Notebook: a 65-residue minibinder against a DUF3617 family protein

Target, a DUF3617 family protein from Ferruginivarius sediminum (possibly one domain of it): MLAALLSASPVAAEALTLWLEIGGSADLPFTARCRVEGDGGRETVTLDERVPYRRGFAARTVNCEIEPRSRGRLVVTLRNDRGNSISRSATTAGPGTTIRMSVSR
Starting minibinder: DETVPLEITPPLANPRASARAEIERARRELAADLAEDLDFEYTATGGRVEGDKVTIRFRGRRRPQ

All structures and binding effects below are calculated; nothing here has been measured at the bench. Each mutant is built on the template, the best design so far. A mutant predicted to bind better becomes the new template; otherwise the template stands.

The site on the target is mostly two strands, S85 to T92 and T98 to S102, with loop residues G83, N84, G96 and T97 at the edges. It mixes small polar residues (S87, S89, T91), hydrophobic ones (I86, I99, M101) and three arginines (R73, R88, R100). In the starting model, binder strand 2 pairs with the second target strand: E7 and T9 make backbone hydrogen bonds with target R100 and T98, while L6 and I8 lie against S89, M101 and I99. Binder helix 1 and the loop after it bring acids to the arginines: E36 to R73, D37 and D39 to R88. Binder F40 covers target I86.

1. The first mutant carries T3->E and K53->R. Binder T3 has no steady target contact, and K53 only brushes target G96. Modeling suggests that, upon these replacements, the binder loses much of its affinity for the target. Neither new side chain is placed reliably. The old contacts are too slight to explain so large a drop, and K53->R even keeps its positive charge. The template stands.

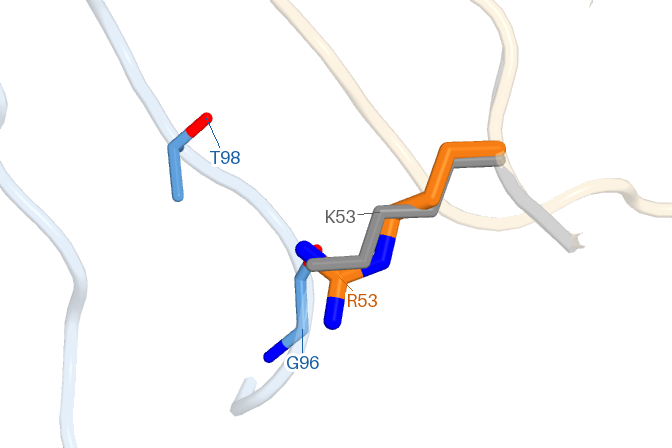
K53->R on the binder near target G96 and T98, with the old side chain gray, the new one orange and target residues blue. The close-ups each come from a single predicted structure, whose polar contacts are dashed; the discussion ignores those that don't recur across predictions.

2. This mutant pairs I8->F with D37->I. Binder I8 packs against target I99; D37 forms a salt bridge with target R88. Swapping in both is predicted to leave the binder a far weaker binder of the target. No dependable placement emerges for F8 or I37. A likely factor is that isoleucine at 37 has no charge to offer R88, though the pair doesn't show how much F8 contributes. The template stands.

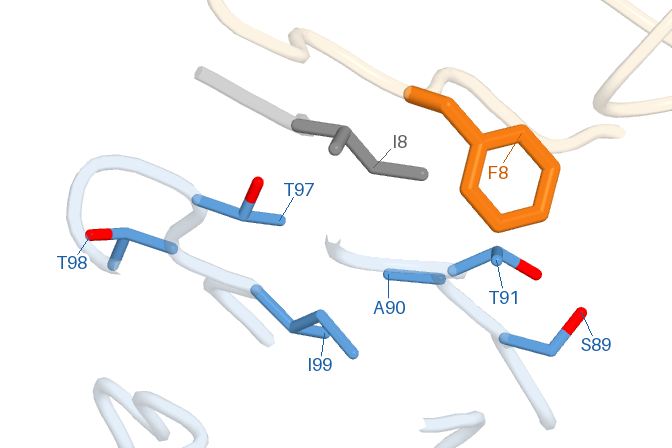
I8->F on the binder, facing target T97, T98 and I99, with S89, A90 and T91 nearby.

3. The replacements are D33->S and R62->K. Binder D33 packs on target T91 and its side chain hydrogen-bonds to the backbone of T92; R62 grazes G83 and I86. It would seem from the model that this pair leaves affinity for the target much lower. S33 still rests on T91 but no longer bonds to T92, K62 touches nothing steadily, and the unchanged D37 loses its salt bridge with R88. Serine is shorter than aspartate and uncharged, which probably weakens this corner. The template stands.

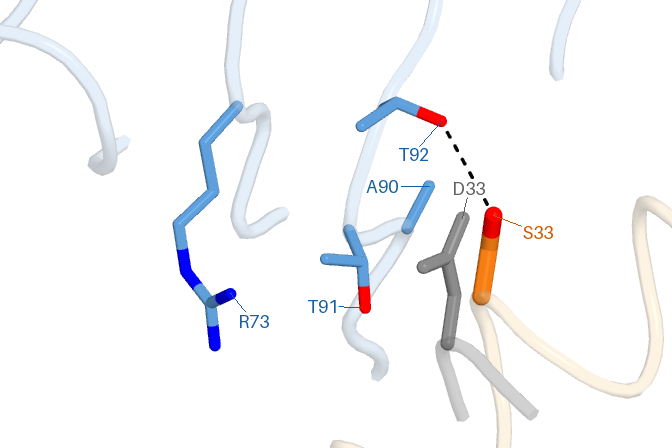
D33->S on the binder beside target T91 and T92, with R73 and A90 also drawn.

4. Here D33->A and E36->G strip two acids from helix 1. In the template, D33 contacts target T91 and the backbone of T92, and E36 pairs with target R73. Modeling suggests that, upon this double replacement, the binder loses affinity for the target by a wide margin. Neither position keeps a contact that can be trusted. The probable reason is charge: neither alanine nor glycine can answer R73 or hydrogen-bond through its side chain. The template stands.

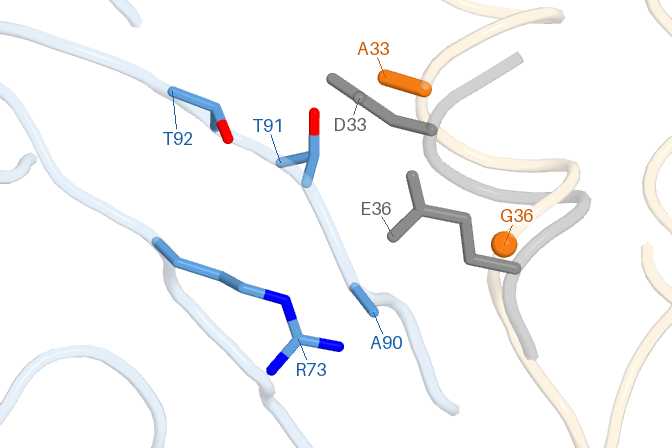
D33->A and E36->G on the binder, near target R73, A90, T91 and T92.

5. This mutant makes two conservative replacements, I8->L and D37->E. Again I8 is the residue against target I99, and D37 the partner of R88. Swapping in the pair is predicted to leave the binder a much weaker binder of the target. The model cannot settle L8 or E37. Greasiness and charge are both preserved, so the altered side-chain shape or length may matter, but the contacts don't say which replacement does the harm. The template stands.

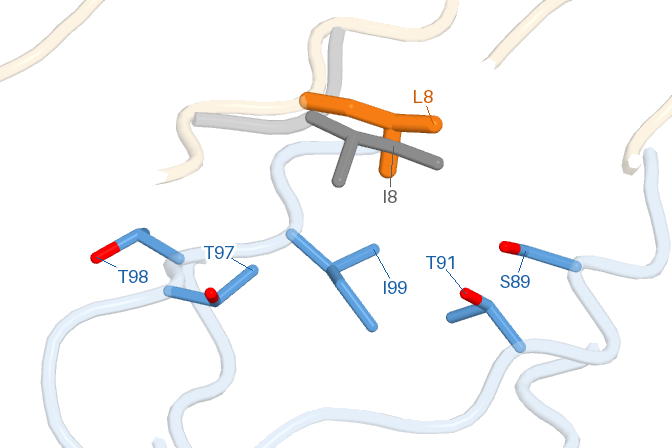
I8->L on the binder, with target S89, T91, T97, T98 and I99.

6. The replacements are P11->S and E36->R. Binder P11 packs on target G96, and E36 holds its salt bridge with target R73. It would seem from the prediction that the two leave affinity for the target far lower. S11 and R36 both lack a trustworthy position. Arginine at 36 would put like charge near R73, a plausible source of repulsion; the part played by S11 stays open. The template stands.

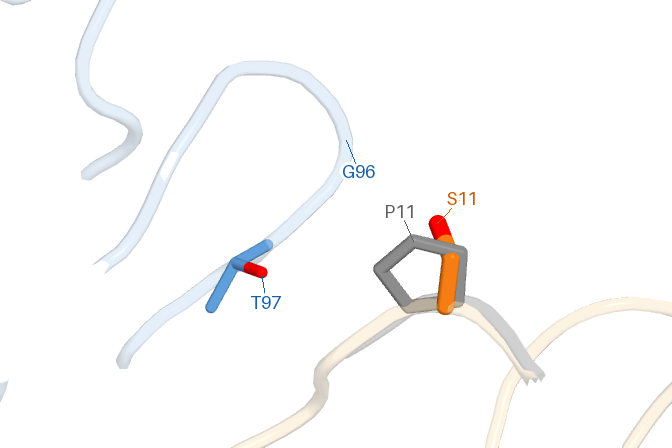
P11->S near target G96 and T97, with the mutant laid onto the earlier design's pose.

7. D1->Q and P10->G come next. Binder D1 has no steady target contact; P10 lightly touches target G96 and T97. Modeling suggests that, upon these replacements, the binder loses affinity for the target, plainly but less drastically than in the mutants above. G10 keeps the same light touches. Around it, L6 moves from S89 to R88, I8 lets go of I99, P11 lets go of G96, and the Y42 hydrogen bond shifts from the backbone of R88 to that of S87. Glycine's extra flexibility may loosen strand 2. The template stands.

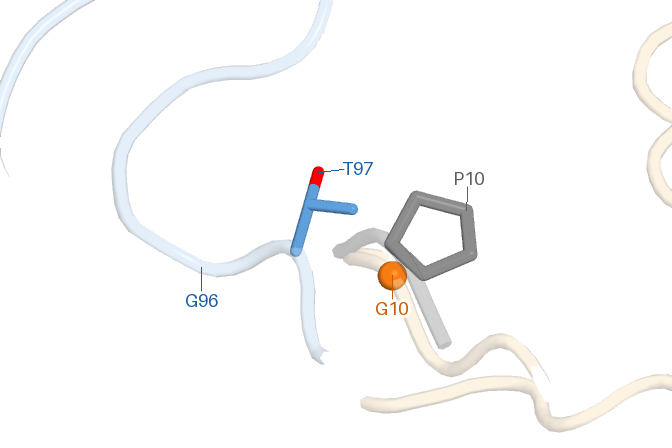
P10->G on the binder at target G96 and T97.

8. This mutant has L6->D and Y42->Q. Binder L6 packs on target S89 and M101, while the Y42 side chain hydrogen-bonds to the backbone of R88. Swapping in both is predicted to leave the binder a far weaker binder of the target. Neither new residue has a pose worth reading. A charged aspartate is probably a poor match for hydrophobic M101; the effect of Q42 can't be separated. The template stands.

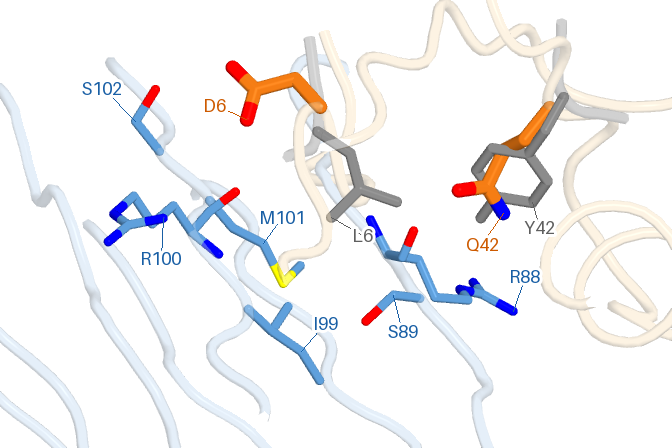
L6->D and Y42->Q near target R88, S89, I99, R100, M101 and S102, with the mutant laid onto the earlier design's pose.

9. E36->F and F40->H are tested together. Binder E36 pairs with target R73, and F40 packs on target I86. It would seem from the model that this pair leaves affinity for the target lower, a plain loss rather than a collapse. F36 finds no steady partner. H40 still packs on I86 and adds a side-chain hydrogen bond to its backbone. The lost charge pairing with R73 is therefore the likelier cost, though not a proven one. The template stands.

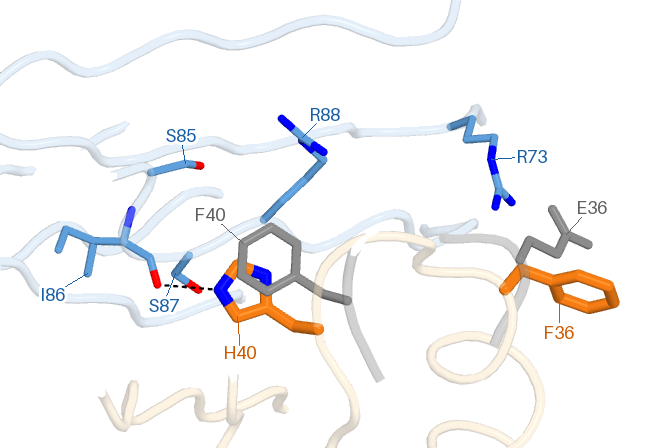
E36->F and F40->H on the binder, facing target R73, S85, I86, S87 and R88.

10. The replacements are V4->L and I8->M. Binder V4 skims target S85, I86 and S87; I8 packs on I99. Modeling suggests that, upon this change, the binder loses a great deal of its affinity for the target. L4 and M8 both remain unresolved. All four side chains are hydrophobic, so polarity is no explanation; a poorer fit of the new shapes is possible. The template stands.

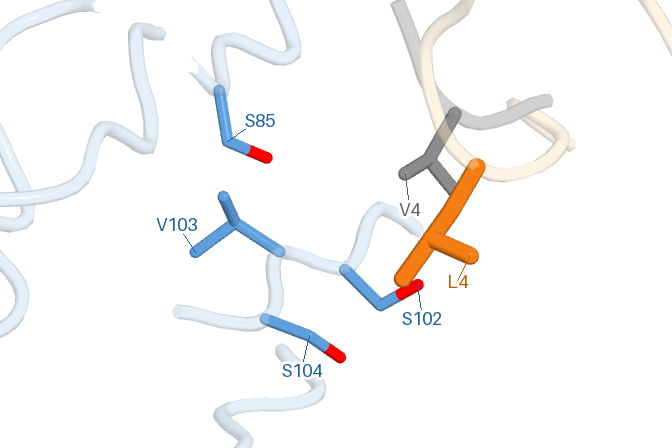
V4->L on the binder, with target S85, S102, V103 and S104.

11. L6->H joins K53->Q. Binder L6 is the residue on target S89 and M101, and K53 the one brushing G96. Swapping in these two is predicted to leave the binder a far weaker binder of the target. No reliable contact is seen for H6 or Q53. Histidine is more polar than leucine and likely suits M101 less well. The template stands.

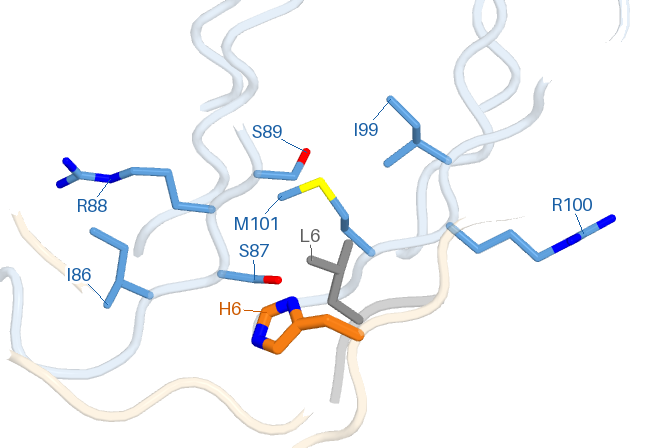
L6->H near target I86 to S89 and I99 to M101, with the mutant laid onto the earlier design's pose.

12. This mutant carries D1->S and Y42->S. Binder D1 has no steady contact, and the Y42 side chain hydrogen-bonds to the backbone of target R88. It would seem from the prediction that the pair leaves affinity for the target higher. S1 now brushes N84, while S42 touches nothing steadily. Elsewhere, D33 gains a salt bridge with R73 and D37 packs on A90. That added charge pairing may outweigh the lost hydrogen bond, but neither replacement can be credited alone. Both are carried forward in the new template.

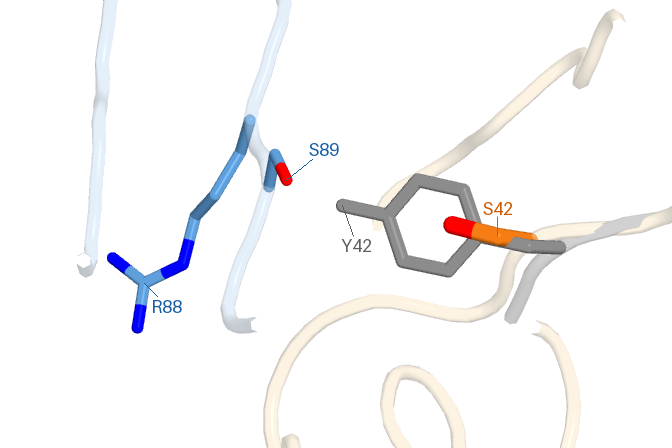
Y42->S on the binder near target R88 and S89.

13. On the new template, the replacements are E7->M and L34->Y. Binder E7 has a backbone hydrogen bond and a salt bridge with target R100; L34 packs on S89 and A90. Modeling suggests that, upon these replacements, the binder loses affinity for the target heavily. Neither M7 nor Y34 is placed with any certainty. Methionine cannot form the salt bridge with R100, a likely part of the loss; Y34 may add to it. The template stands, with S1 and S42.

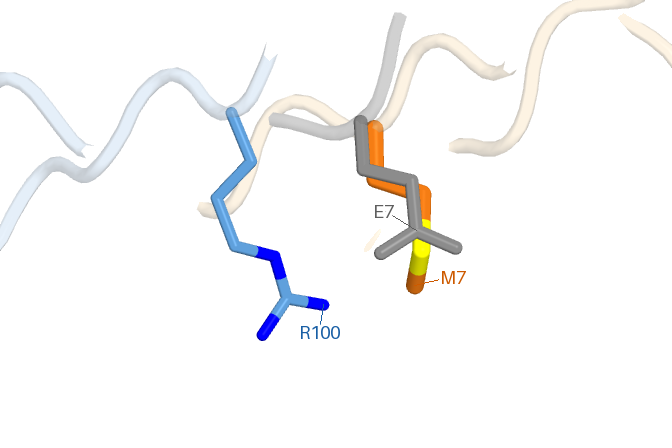
E7->M on the binder opposite target R100.

14. A single replacement, L6->V, is made. Binder L6 packs on target S89 and M101. Swapping in V6 is predicted to leave the binder a stronger binder of the target. V6 keeps both contacts, and V4 gains a backbone hydrogen bond to S87, although D33 gives up its salt bridge with R73 and its packing on T91. With no other edit present, the gain belongs to L6->V. The smaller, still hydrophobic valine perhaps lets the strands sit closer. V6 joins S1 and S42 in the template.

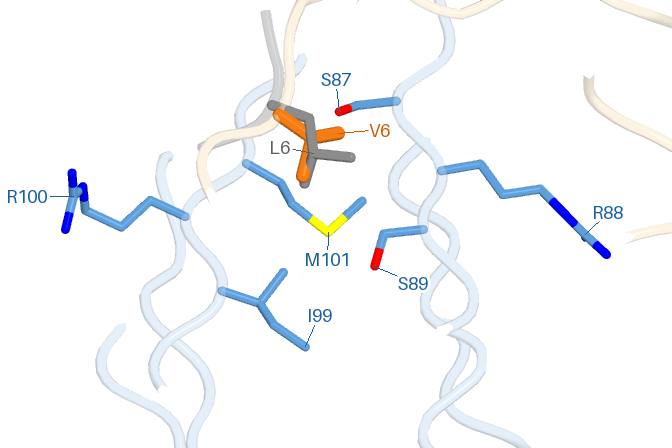
L6->V on the binder, with target S87, R88, S89, I99, R100 and M101.

15. I8->Q and P10->Y are combined. Binder I8 packs on target I99, and P10 lightly touches G96 and T97. It would seem from the model that this pair leaves affinity for the target much lower. Q8 and Y10 both lack a believable placement. Polar glutamine is probably a poor partner for I99; whether Y10 helps or hurts is hidden by the pairing. The template stands.

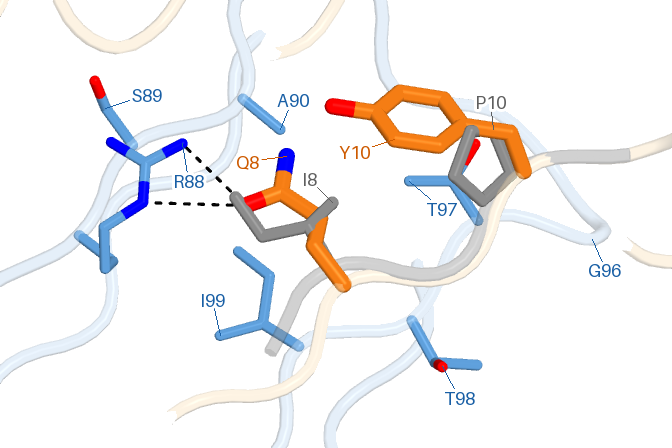
I8->Q and P10->Y on the binder, near target R88, S89, A90, G96, T97, T98 and I99.

16. P10->F is paired with S42->Y, which restores the starting residue at 42. Binder P10 only touches target G96 and T97, and S42 has no steady contact. Modeling suggests that, upon these replacements, the binder gains affinity for the target. F10 packs on T97 and Y42 on R88; V4 now packs on I86 and S87, and I8 reaches T91. In exchange, V6 and L34 leave S89, and D39 loses its salt bridge with R88. The two large aromatic side chains probably add contact surface, but their shares can't be split. Both are kept.

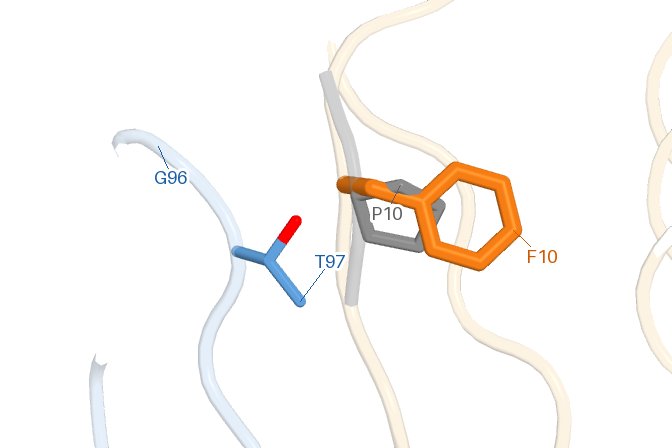
P10->F on the binder at target G96 and T97.

The last mutant is the best design overall, predicted to bind far better than the start. It differs from the start by D1->S, L6->V and P10->F.

Final minibinder: SETVPVEITFPLANPRASARAEIERARRELAADLAEDLDFEYTATGGRVEGDKVTIRFRGRRRPQ

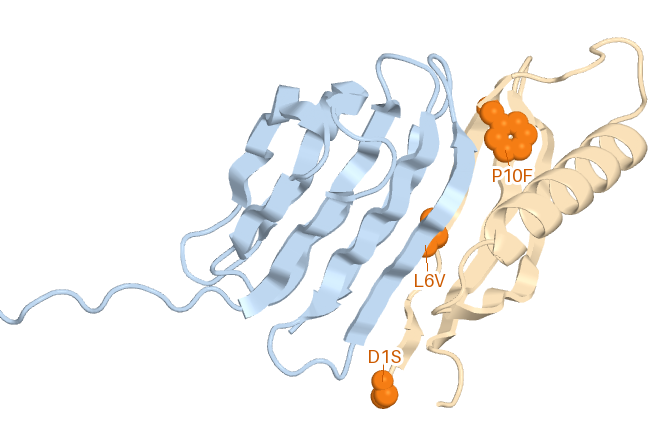
The whole final complex, target pale blue and binder pale orange, with the side chains that differ from the start as orange spheres.

What this target wants, as far as the predictions go, is a paired strand flanked by acids. Along strand 2, they favor a compact hydrophobic residue at 6, where valine beats leucine in a clean comparison and D or H falls in company. They favor isoleucine at 8: F, L, M and Q all lose there, though never tested alone. Phenylalanine at 10 looks promising against T97, but it arrives together with Y42.

The arginines call for acids. The predictions favor E7 for R100, E36 for R73, D37 for R88, and D33 for R73 and T92. Every replacement tried at these positions loses, always with a partner edit, so the size of each contribution is uncertain. Even D37->E gives no support for treating the acids as interchangeable.

Position 42 stays ambiguous: S and Y each appear in an improved mutant, and Q in a poor one. The predictions advise against uncharged or basic residues facing the arginines, and against polar side chains at 6 and 8. Residues with little contact, such as T3 and K53, are not proven safe to change either.